# Reading an antibody interface on a RidA family protein

One tyrosine stands out at this site on a Streptomyces RidA family protein: an aromatic ring on a helix, surrounded by acidic and basic side chains. What should an antibody offer such a surface?

Target sequence: MTSEAVRRVQSGSPWEESFGFARAVAAGDHVVVAGTTAFKGDVLYGDGDPYEQTKVAFTTALEAIGEFGLGIESVTRTRVHLAHSRDVDAVGRAHKELFDAVRPVTTLLVVQGFMDSRVLVSVELEAFRGQ

Starting antibody Fv: VH: EVQLQESGPSLVKPSQTLSLTCSVTGDSIKYLEWSWIRKFPGNKLEYMGYIWIADITYYHPSLKSRISITRDTSKNQYYLQLNSVTTEDTATYYCARLGYDYWGQGTSVTVSS VL: DIVLTQSPATLSVTPGDSVSLSCRASQSVSYALHWYQQKSHESPRLLIKYADTLLSGIPSRFSGSGSGTDFTLSINSVETEDFGMYFCQQSYDTPLTFGGGTKLEIK

Predicted structure:
């Protein structure tokens, strides 16, 4: 047992090893998930498609909190970063379809870009087990 | 390579339930959005609905009272049920993956007495 | 529901001609307009996402433009394999809807 209050999940990404970070961290009842794109391994899902990229990215992030026994109902905050402002409606539709019954707080920002120019969306989420 | 294949009856009587299966190979149906789309005689396309993670579904409002989309992840299959069919449900039915870059070949269904 | 109106209904051309197909939305769909090709006895094939993004593997003679309510699919130098139906589809709001199609046929 390495820590009673903090647990970490890796996804096998070389970035996690190279930059020294985890896919997700649970600190007691609080869980955070690293910036997540529509890459699964070396494959980008939804090239040219901000709606698809948002759905795939959040699906991956939700899988990560699932490692700690949490589901979508435990999500308290989302953060969404866009490469292009014209994509805001597509991303918003994907977010609403997923989270309308949960209503986490959210921050949506247009950013200068990402490490791979085909990435249109990166997401983060935070979850809480309840108390 | 992702492949989708529709299967089910080609003839259904009015008032019965149409049941179709989409079998998927080359990808897991757990994670992405999986859709049903139909094409009426006269080349009119209609988006019927989808199933997504945690069994979240969306249905076209005109179908909502009689449509059900479900899945069996152990078989890597997802299903369409359409209750109380009429001759107006005669169409070619397609399954498709999120992004709509992969479609099944389509299955022709006739609703006739 | 957002209605998509495609024109013309039929377009007859000779291989080598350049053509434009129109799709008009009943209200703004921003950039959420997509183009499909469907040949006889085949399933639809997605050509262009989000008004102007050409899918990998689709020939560069296809291009898309427009935003809001008025959209165009262009084919430079039509080839014999291009004949068939072309549909636009919007994903801005539910229900997702398709246009009525344009038939591209040999003159």
């Amino acid at each position: 047992m390495t820590s009673e209050a903090v647990r970490r999940v890796q996804s096998g990404s070389p970035w996690e090893e190279s930059f020294g970070f985890a896919r997700a961290v649970a600190a007691g009842d609080h869980v955070v998930v690293a910036g997540t794109t529509a890459f699964k391994g070396d494959v980008l899902y939804g090239d040219g498609d901000p709606y698809e990229q948002t759905k795939v990215a959040f699906t991956t992030a939700l899988e990560a909190i699932g490692e700690f026994g949490l589901g979508i109902e435990s999500v308290t905050r989302t953060r969404v970063h866009l490469a292009h402002s014209r994509d805001v409606d597509a991303v918003g539709r994907a977010h609403k379809e997923l989270f309308d019954a949960v209503r986490p707080v959210t921050t949506l920002l247009v950013v200068q870009g990402f490490m791979d120019s085909r990435v249109l969306v990166s997401v983060e989420l935070e979850a809480f087990r309840g108390q | 390579e992702v492949q989708l294949q529709e299967s089910g009856p080609s003839l259904v009587k009015p008032s019965q339930t149409l049941s179709l299966t989409c079998s998927v190979t080359g990808d897991s149906i757990k994670y992405l959005e999986w859709s049903w789309i139909r094409k009426f005689p006269g080349n009119k396309l209609e988006y019927m609905g989808y199933i997504w993670i945690a069994d979240i579904t969306y249905y076209h409002p005109s179908l909502k009272s009689r449509i059900s989309i479900t899945r069996d992840t152990s078989k890597n299959q997802y299903y369409l049920q359409l209750n109380s069919v009429t001759t107006e449900d005669t169409a070619t039915y397609y399954c498709a993956r999120l992004g709509y870059d992969y479609w099944g070949q389509g299955t022709s269904v006739t609703v006739s007495s | 529901d957002i209605v998509l109106t495609q024109s013309p209904a039929t377009l007859s051309v000779t291989p080598g001609d350049s053509v434009s197909l129109s799709c008009r939305a009943s209200q703004s769909v921003s950039y959420a307009l997509h183009w499909y090709q469907q040949k006889s006895h085949e399933s639809p094939r997605l050509l262009i996402k989000y008004a102007d993004t050409l899918l990998s593997g689709i020939p560069s003679r296809f291009s898309g433009s427009g935003s809001g309510t008025d959209f165009t699919l262009s084919i430079n130098s039509v080839e014999t394999e291009d004949f068939g139906m072309y549909f636009c589809q919007q994903s801005y709001d539910t229900p997702l809807t398709f246009g009525g199609g344009t038939k591209l046929e040999i003159k």

Every structure and binding effect here is a model's estimate, presumably sensible but never measured. Numbering runs sequentially along each chain, and each variant is built on the parent, the best design so far.

## 1. Four smaller side chains

What happens with heavy-chain D27G+W52A and light-chain Y31G+Y92N?

Prediction: Binding is expected to suffer greatly. In the parent, heavy-chain W52 in CDR-H2 rests against target K55 and L98, while light-chain Y31 and Y92 meet target R86 and D89. Heavy-chain D27 only grazes target Y45. The variant cannot be placed reliably, probably because so much aromatic surface disappears at once.

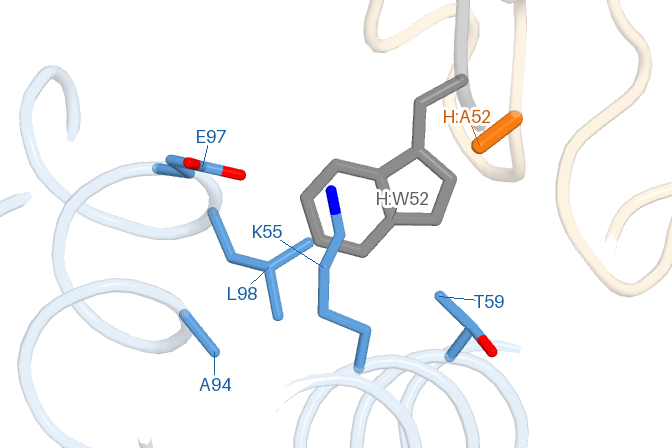
Heavy-chain W52A, with the old side chain gray, the new one orange, and target residues including K55 and L98 blue. The close-ups each come from a single predicted structure, whose polar contacts are dashed; the text follows the consensus of the predictions, so the two can differ.

## 2. Proline in CDR-H1

How does heavy-chain L32P+D55G with light-chain L55E fare?

Prediction: It ranks better and becomes the parent. Heavy-chain L32 lay against target loop residue Y45, whereas proline meets target helix residues K55 and V56. Neighboring heavy-chain Y31 leaves target E63 for Y45 and V56 and hydrogen bonds to E52, although light-chain K49 loses its salt bridge to target D49. Proline's rigid ring may settle the loop, but the other substitutions, which make no steady contact, could contribute indirectly.

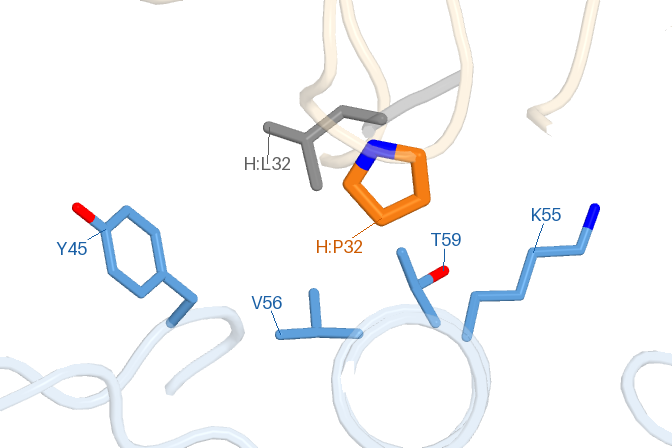
Heavy-chain L32P beside target Y45, K55, V56 and T59.

## 3. Arginines in the first loops

What about heavy-chain E33R+I53Y with light-chain Y31R+T53I?

Prediction: The predicted effect is strongly negative, and no dependable binding arrangement emerges. Heavy-chain E33 formed a salt bridge with target K55, and light-chain Y31 lay against target R86, so both arginines plausibly face repulsion. The other substitutions alter side chains near target T59, G48 and R86 and may share the blame.

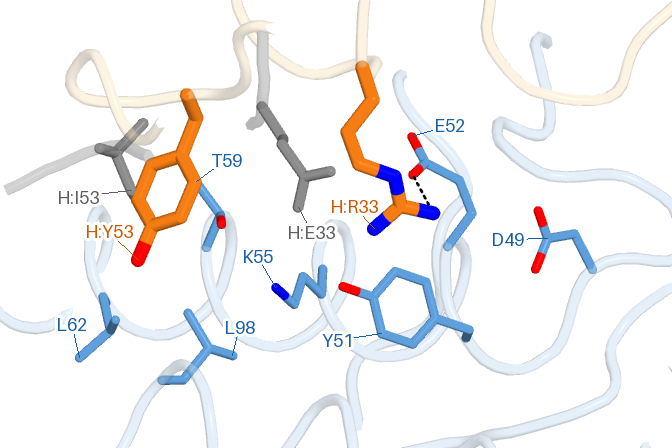
Heavy-chain E33R+I53Y near target Y51, K55, T59 and L62.

## 4. Exchanging leucines

Does heavy-chain P32L with light-chain L96T help or hurt?

Prediction: The pair is expected to hurt badly. It removes the proline against target K55 and V56 and a leucine at the fringe of target R93, leaving the complex uncertain. The starting design docks with heavy-chain L32, so that reversal alone seems an incomplete explanation.

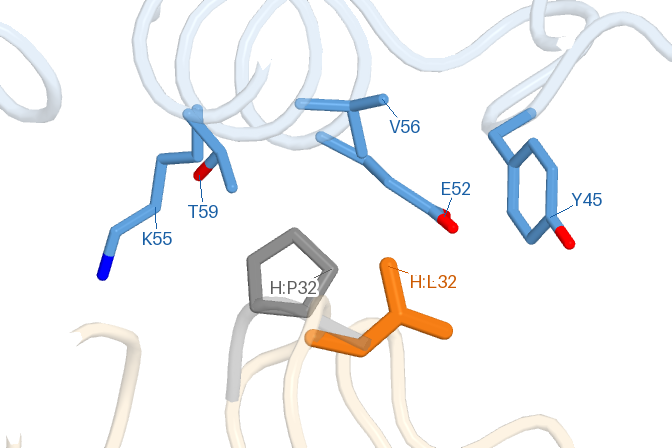
Heavy-chain P32L among target Y45, E52, K55 and V56.

## 5. Leucine and a more basic light chain

Suppose heavy-chain P32L comes with light-chain T53K+S91R+D93S instead?

Prediction: This variant ranks far worse, with no trustworthy placement. Besides losing the proline, it adds positive charge near target R86 and R93. Light-chain S91 had a backbone hydrogen bond with target R93, which light-chain D93 also brushed. Uncompensated charge may be responsible, but no substitution is tested alone.

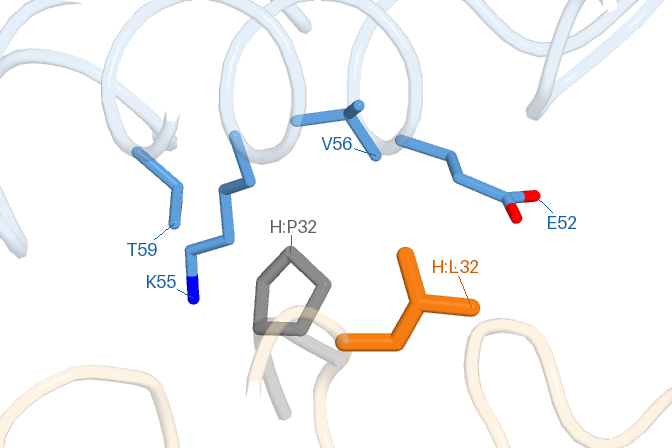
Heavy-chain P32L, overlaid on the parent's pose, with target E52, K55, V56 and T59.

## 6. Neutral polar groups in CDR-L3

What does light-chain D93S+L96N do?

Prediction: Predicted binding is reduced. Light-chain N96 gains a hydrogen bond to target R93, which light-chain position 93 still only skims. Meanwhile, heavy-chain Y31 loses target V56 and heavy-chain P32 loses target K55. The new bond apparently cannot repay the lost packing or the removal of an acid near arginine.

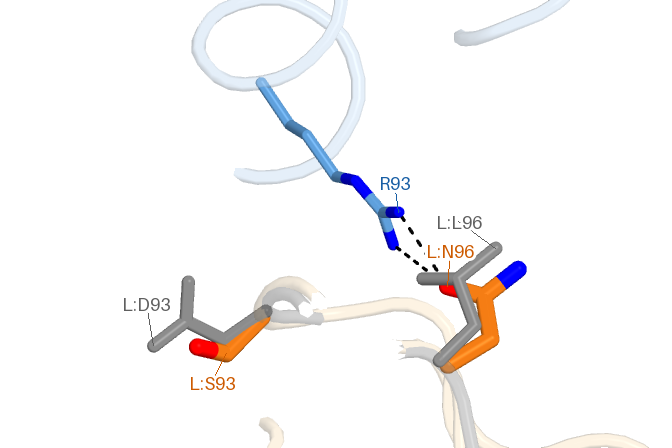
Light-chain D93S+L96N beside target R93.

## 7. Glycine and arginine in CDR-L3

How might light-chain S91G+L96R compare?

Prediction: It is predicted to bind far worse, and its position on the target is unresolved. Both original residues adjoin target R93, the serine through a backbone hydrogen bond. Arginine at light-chain 96 may repel that residue, while glycine may loosen the loop.

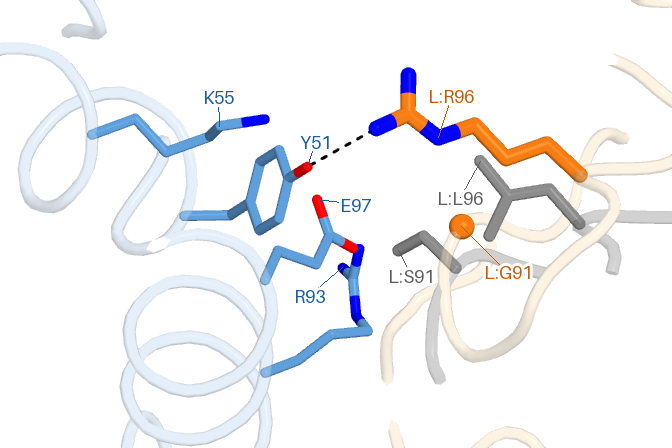
Light-chain S91G+L96R with target Y51, K55, R93 and E97.

## 8. Asparagine and threonine

What follows from heavy-chain I53N with light-chain P95T?

Prediction: The predicted effect is positive, and both substitutions carry forward. Heavy-chain I53 pressed against target T59, whereas asparagine only grazes T59 and E63. Light-chain position 95 makes no steady contact before or after, but neighboring T94 now lies against target E97 and hydrogen bonds to it. Removing proline may let CDR-L3 adjust, though the credit cannot be divided.

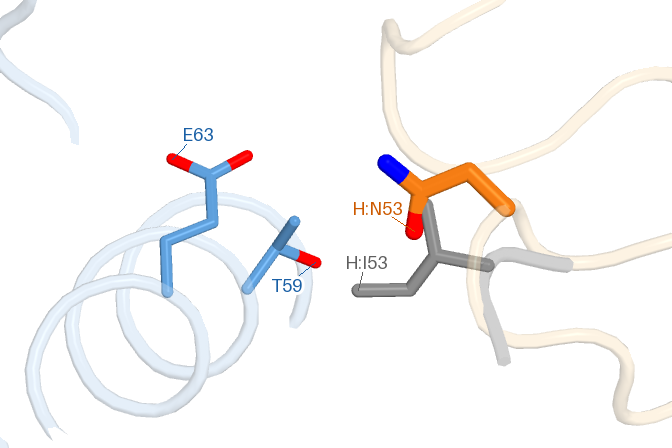
Heavy-chain I53N near target T59 and E63.

## 9. Two heavy-chain leucines

Where does heavy-chain P32L+I56L land?

Prediction: It ranks worse than the parent. Heavy-chain position 32 abandons target K55, V56 and T59 for Y45, and heavy-chain Y31 loses both Y45 and its hydrogen bond to target E52. This largely reverses the rearrangement in variant 2, suggesting that proline organizes the loop. Heavy-chain position 56 also loses target L98, so either substitution could matter.

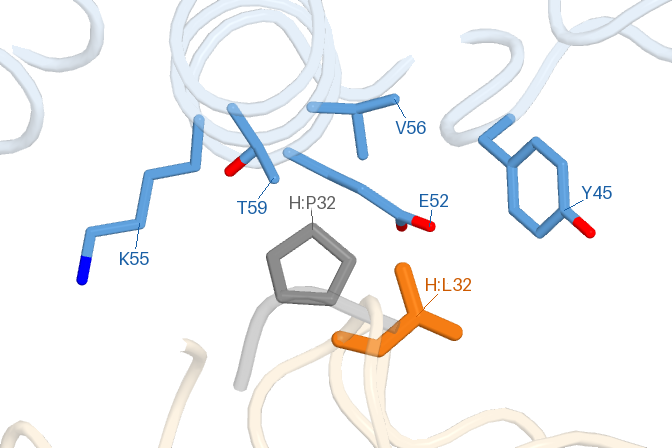
Heavy-chain P32L with target Y45, E52, K55, V56 and T59.

## 10. Mixed charges

What is expected of heavy-chain A54Q with light-chain T53K+S91R+L96E?

Prediction: Predicted binding is improved, making this the parent. Light-chain E96 forms a salt bridge with target R93, which leucine hardly reached. Light-chain R91 keeps the backbone hydrogen bond to R93 and adds a salt bridge to target D49 and packing against Y51. Light-chain K53 hydrogen bonds to the target G48 backbone despite nearby R86, and heavy-chain Q54 brushes target L62.

Variant 5 also contains light-chain T53K+S91R, so context matters. Here the light-chain acids D93 and E96 may offset the added positive charge, and heavy-chain P32 remains.

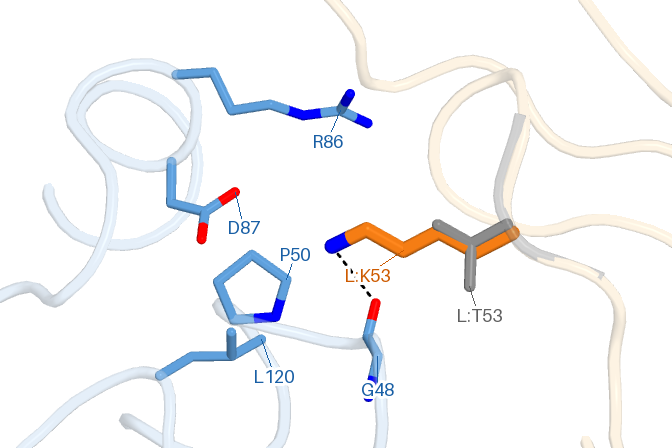
Light-chain T53K beside target G48, P50 and R86.

## 11. Rearranging the charges

What if heavy-chain Q54F joins light-chain K53S+R91E+Y92K?

Prediction: The combination ranks far worse. Its new contacts look attractive: light-chain E91 and K92 form salt bridges with target R93 and D89, and heavy-chain F54 covers target T59 and L62. However, light-chain position 91 gives up target D49 and Y51, light-chain position 53 loses its bond to target G48, and heavy-chain P32, E33 and I56 all lose packing. These losses presumably outweigh the gains.

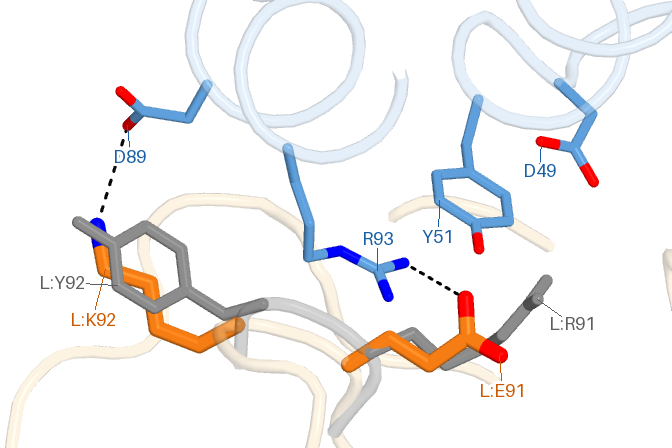
Light-chain R91E+Y92K with target D49, Y51, D89 and R93.

## 12. Edges of CDR-H2 and CDR-H3

How does the design respond to heavy-chain N53L+G99S?

Prediction: Predicted binding is essentially unchanged, and the parent stays. Leucine drops a faint contact with target T59, while serine, like glycine, only skirts target D49 and E52. Light-chain R91 loses its salt bridge to D49, suggesting that this bridge is not decisive alone.

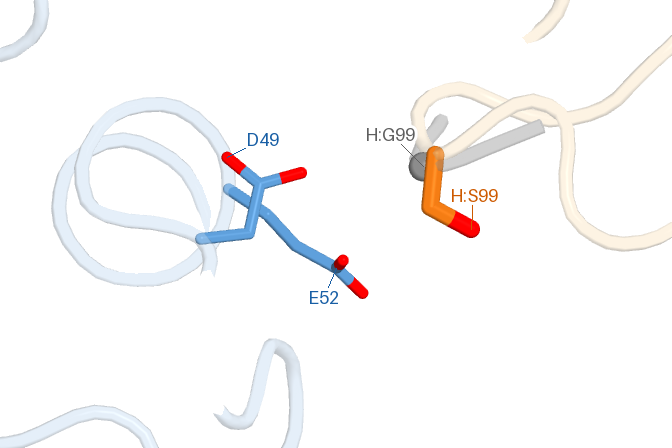
Heavy-chain G99S near target D49 and E52.

## 13. Aromatics in the heavy chain

What comes of heavy-chain D27F+L98W?

Prediction: These substitutions are expected to hurt. Phenylalanine turns a glancing contact with target Y45 into packing. In CDR-H3, tryptophan keeps target Y51 and E52 but trades K55 for D49. Heavy-chain Y31 loses target E52 and heavy-chain P32 loses target T59, so the added bulk may displace CDR-H1 despite gains elsewhere.

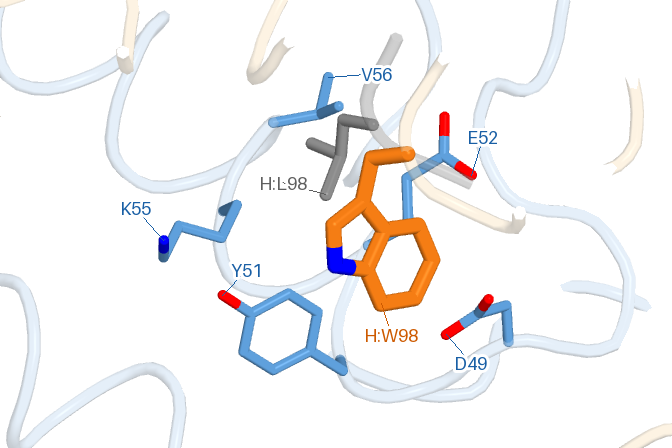
Heavy-chain L98W among target D49, Y51, E52 and K55.

## 14. Larger rings on both chains

And heavy-chain P32Y with light-chain Y50W?

Prediction: Predicted binding is sharply reduced. Tryptophan keeps the tyrosine's packing against target D49, P50 and A90 and adds Y51, but loses the hydrogen bond to D49. Heavy-chain Y32, like leucine there, leaves the helix for target Y45, while heavy-chain Y31 loses Y45 and E52. Either disturbance may contribute.

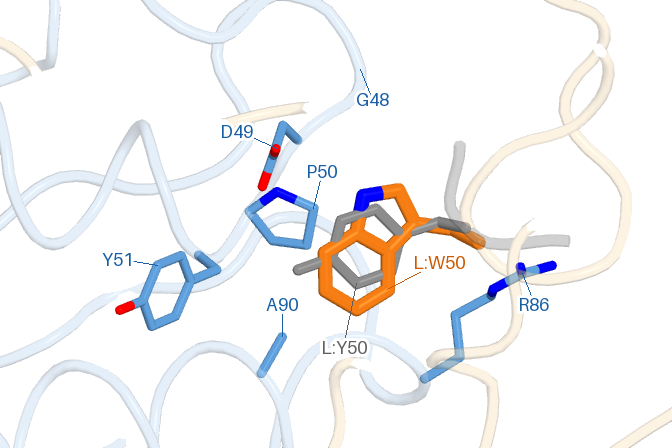
Light-chain Y50W with target D49, P50, Y51, R86 and A90.

## What does this target want?

The best design is variant 10, which ranks far better than the start and has a confidently modelled interface. It carries heavy-chain L32P+I53N+A54Q+D55G and light-chain T53K+L55E+S91R+P95T+L96E.

Final sequence: VH: EVQLQESGPSLVKPSQTLSLTCSVTGDSIKYPEWSWIRKFPGNKLEYMGYIWNQGITYYHPSLKSRISITRDTSKNQYYLQLNSVTTEDTATYYCARLGYDYWGQGTSVTVSS VL: DIVLTQSPATLSVTPGDSVSLSCRASQSVSYALHWYQQKSHESPRLLIKYADKLESGIPSRFSGSGSGTDFTLSINSVETEDFGMYFCQQRYDTTETFGGGTKLEIK

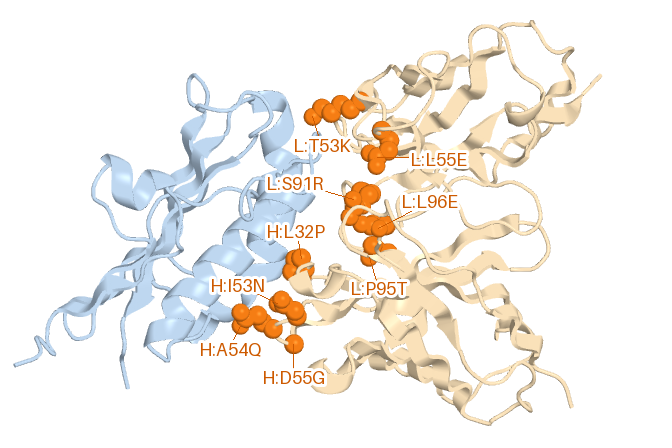
The final complex, with the target pale blue, the binder pale orange, and side chains that differ from the start as orange spheres.

On the heavy chain, the predictions favor compact P32 against target V56 and T59, with Y31 reaching target Y45 and E52. Acidic E33 pairs with target K55, and Y50 hydrogen bonds to target K55 and E97. Hydrophobic W52 and I56 cover target L98, while heavy-chain L98 fits against target Y51, E52 and K55.

On the light chain, they favor tyrosines at 31, 50 and 92, facing target R86, D49 and D89 respectively. Charges appear best balanced: acidic D52 and E96 meet target R86 and R93, while basic K53 and R91 reach target G48 and D49. Light-chain T94 offers a hydrogen bond to target E97.

Because substitutions always come in groups here, each preference is an inference. The predictions disfavor stripping interface aromatics, enlarging heavy-chain 32 or 98, placing uncompensated positive charge near target K55, R86 or R93, and gaining new contacts at the expense of established packing.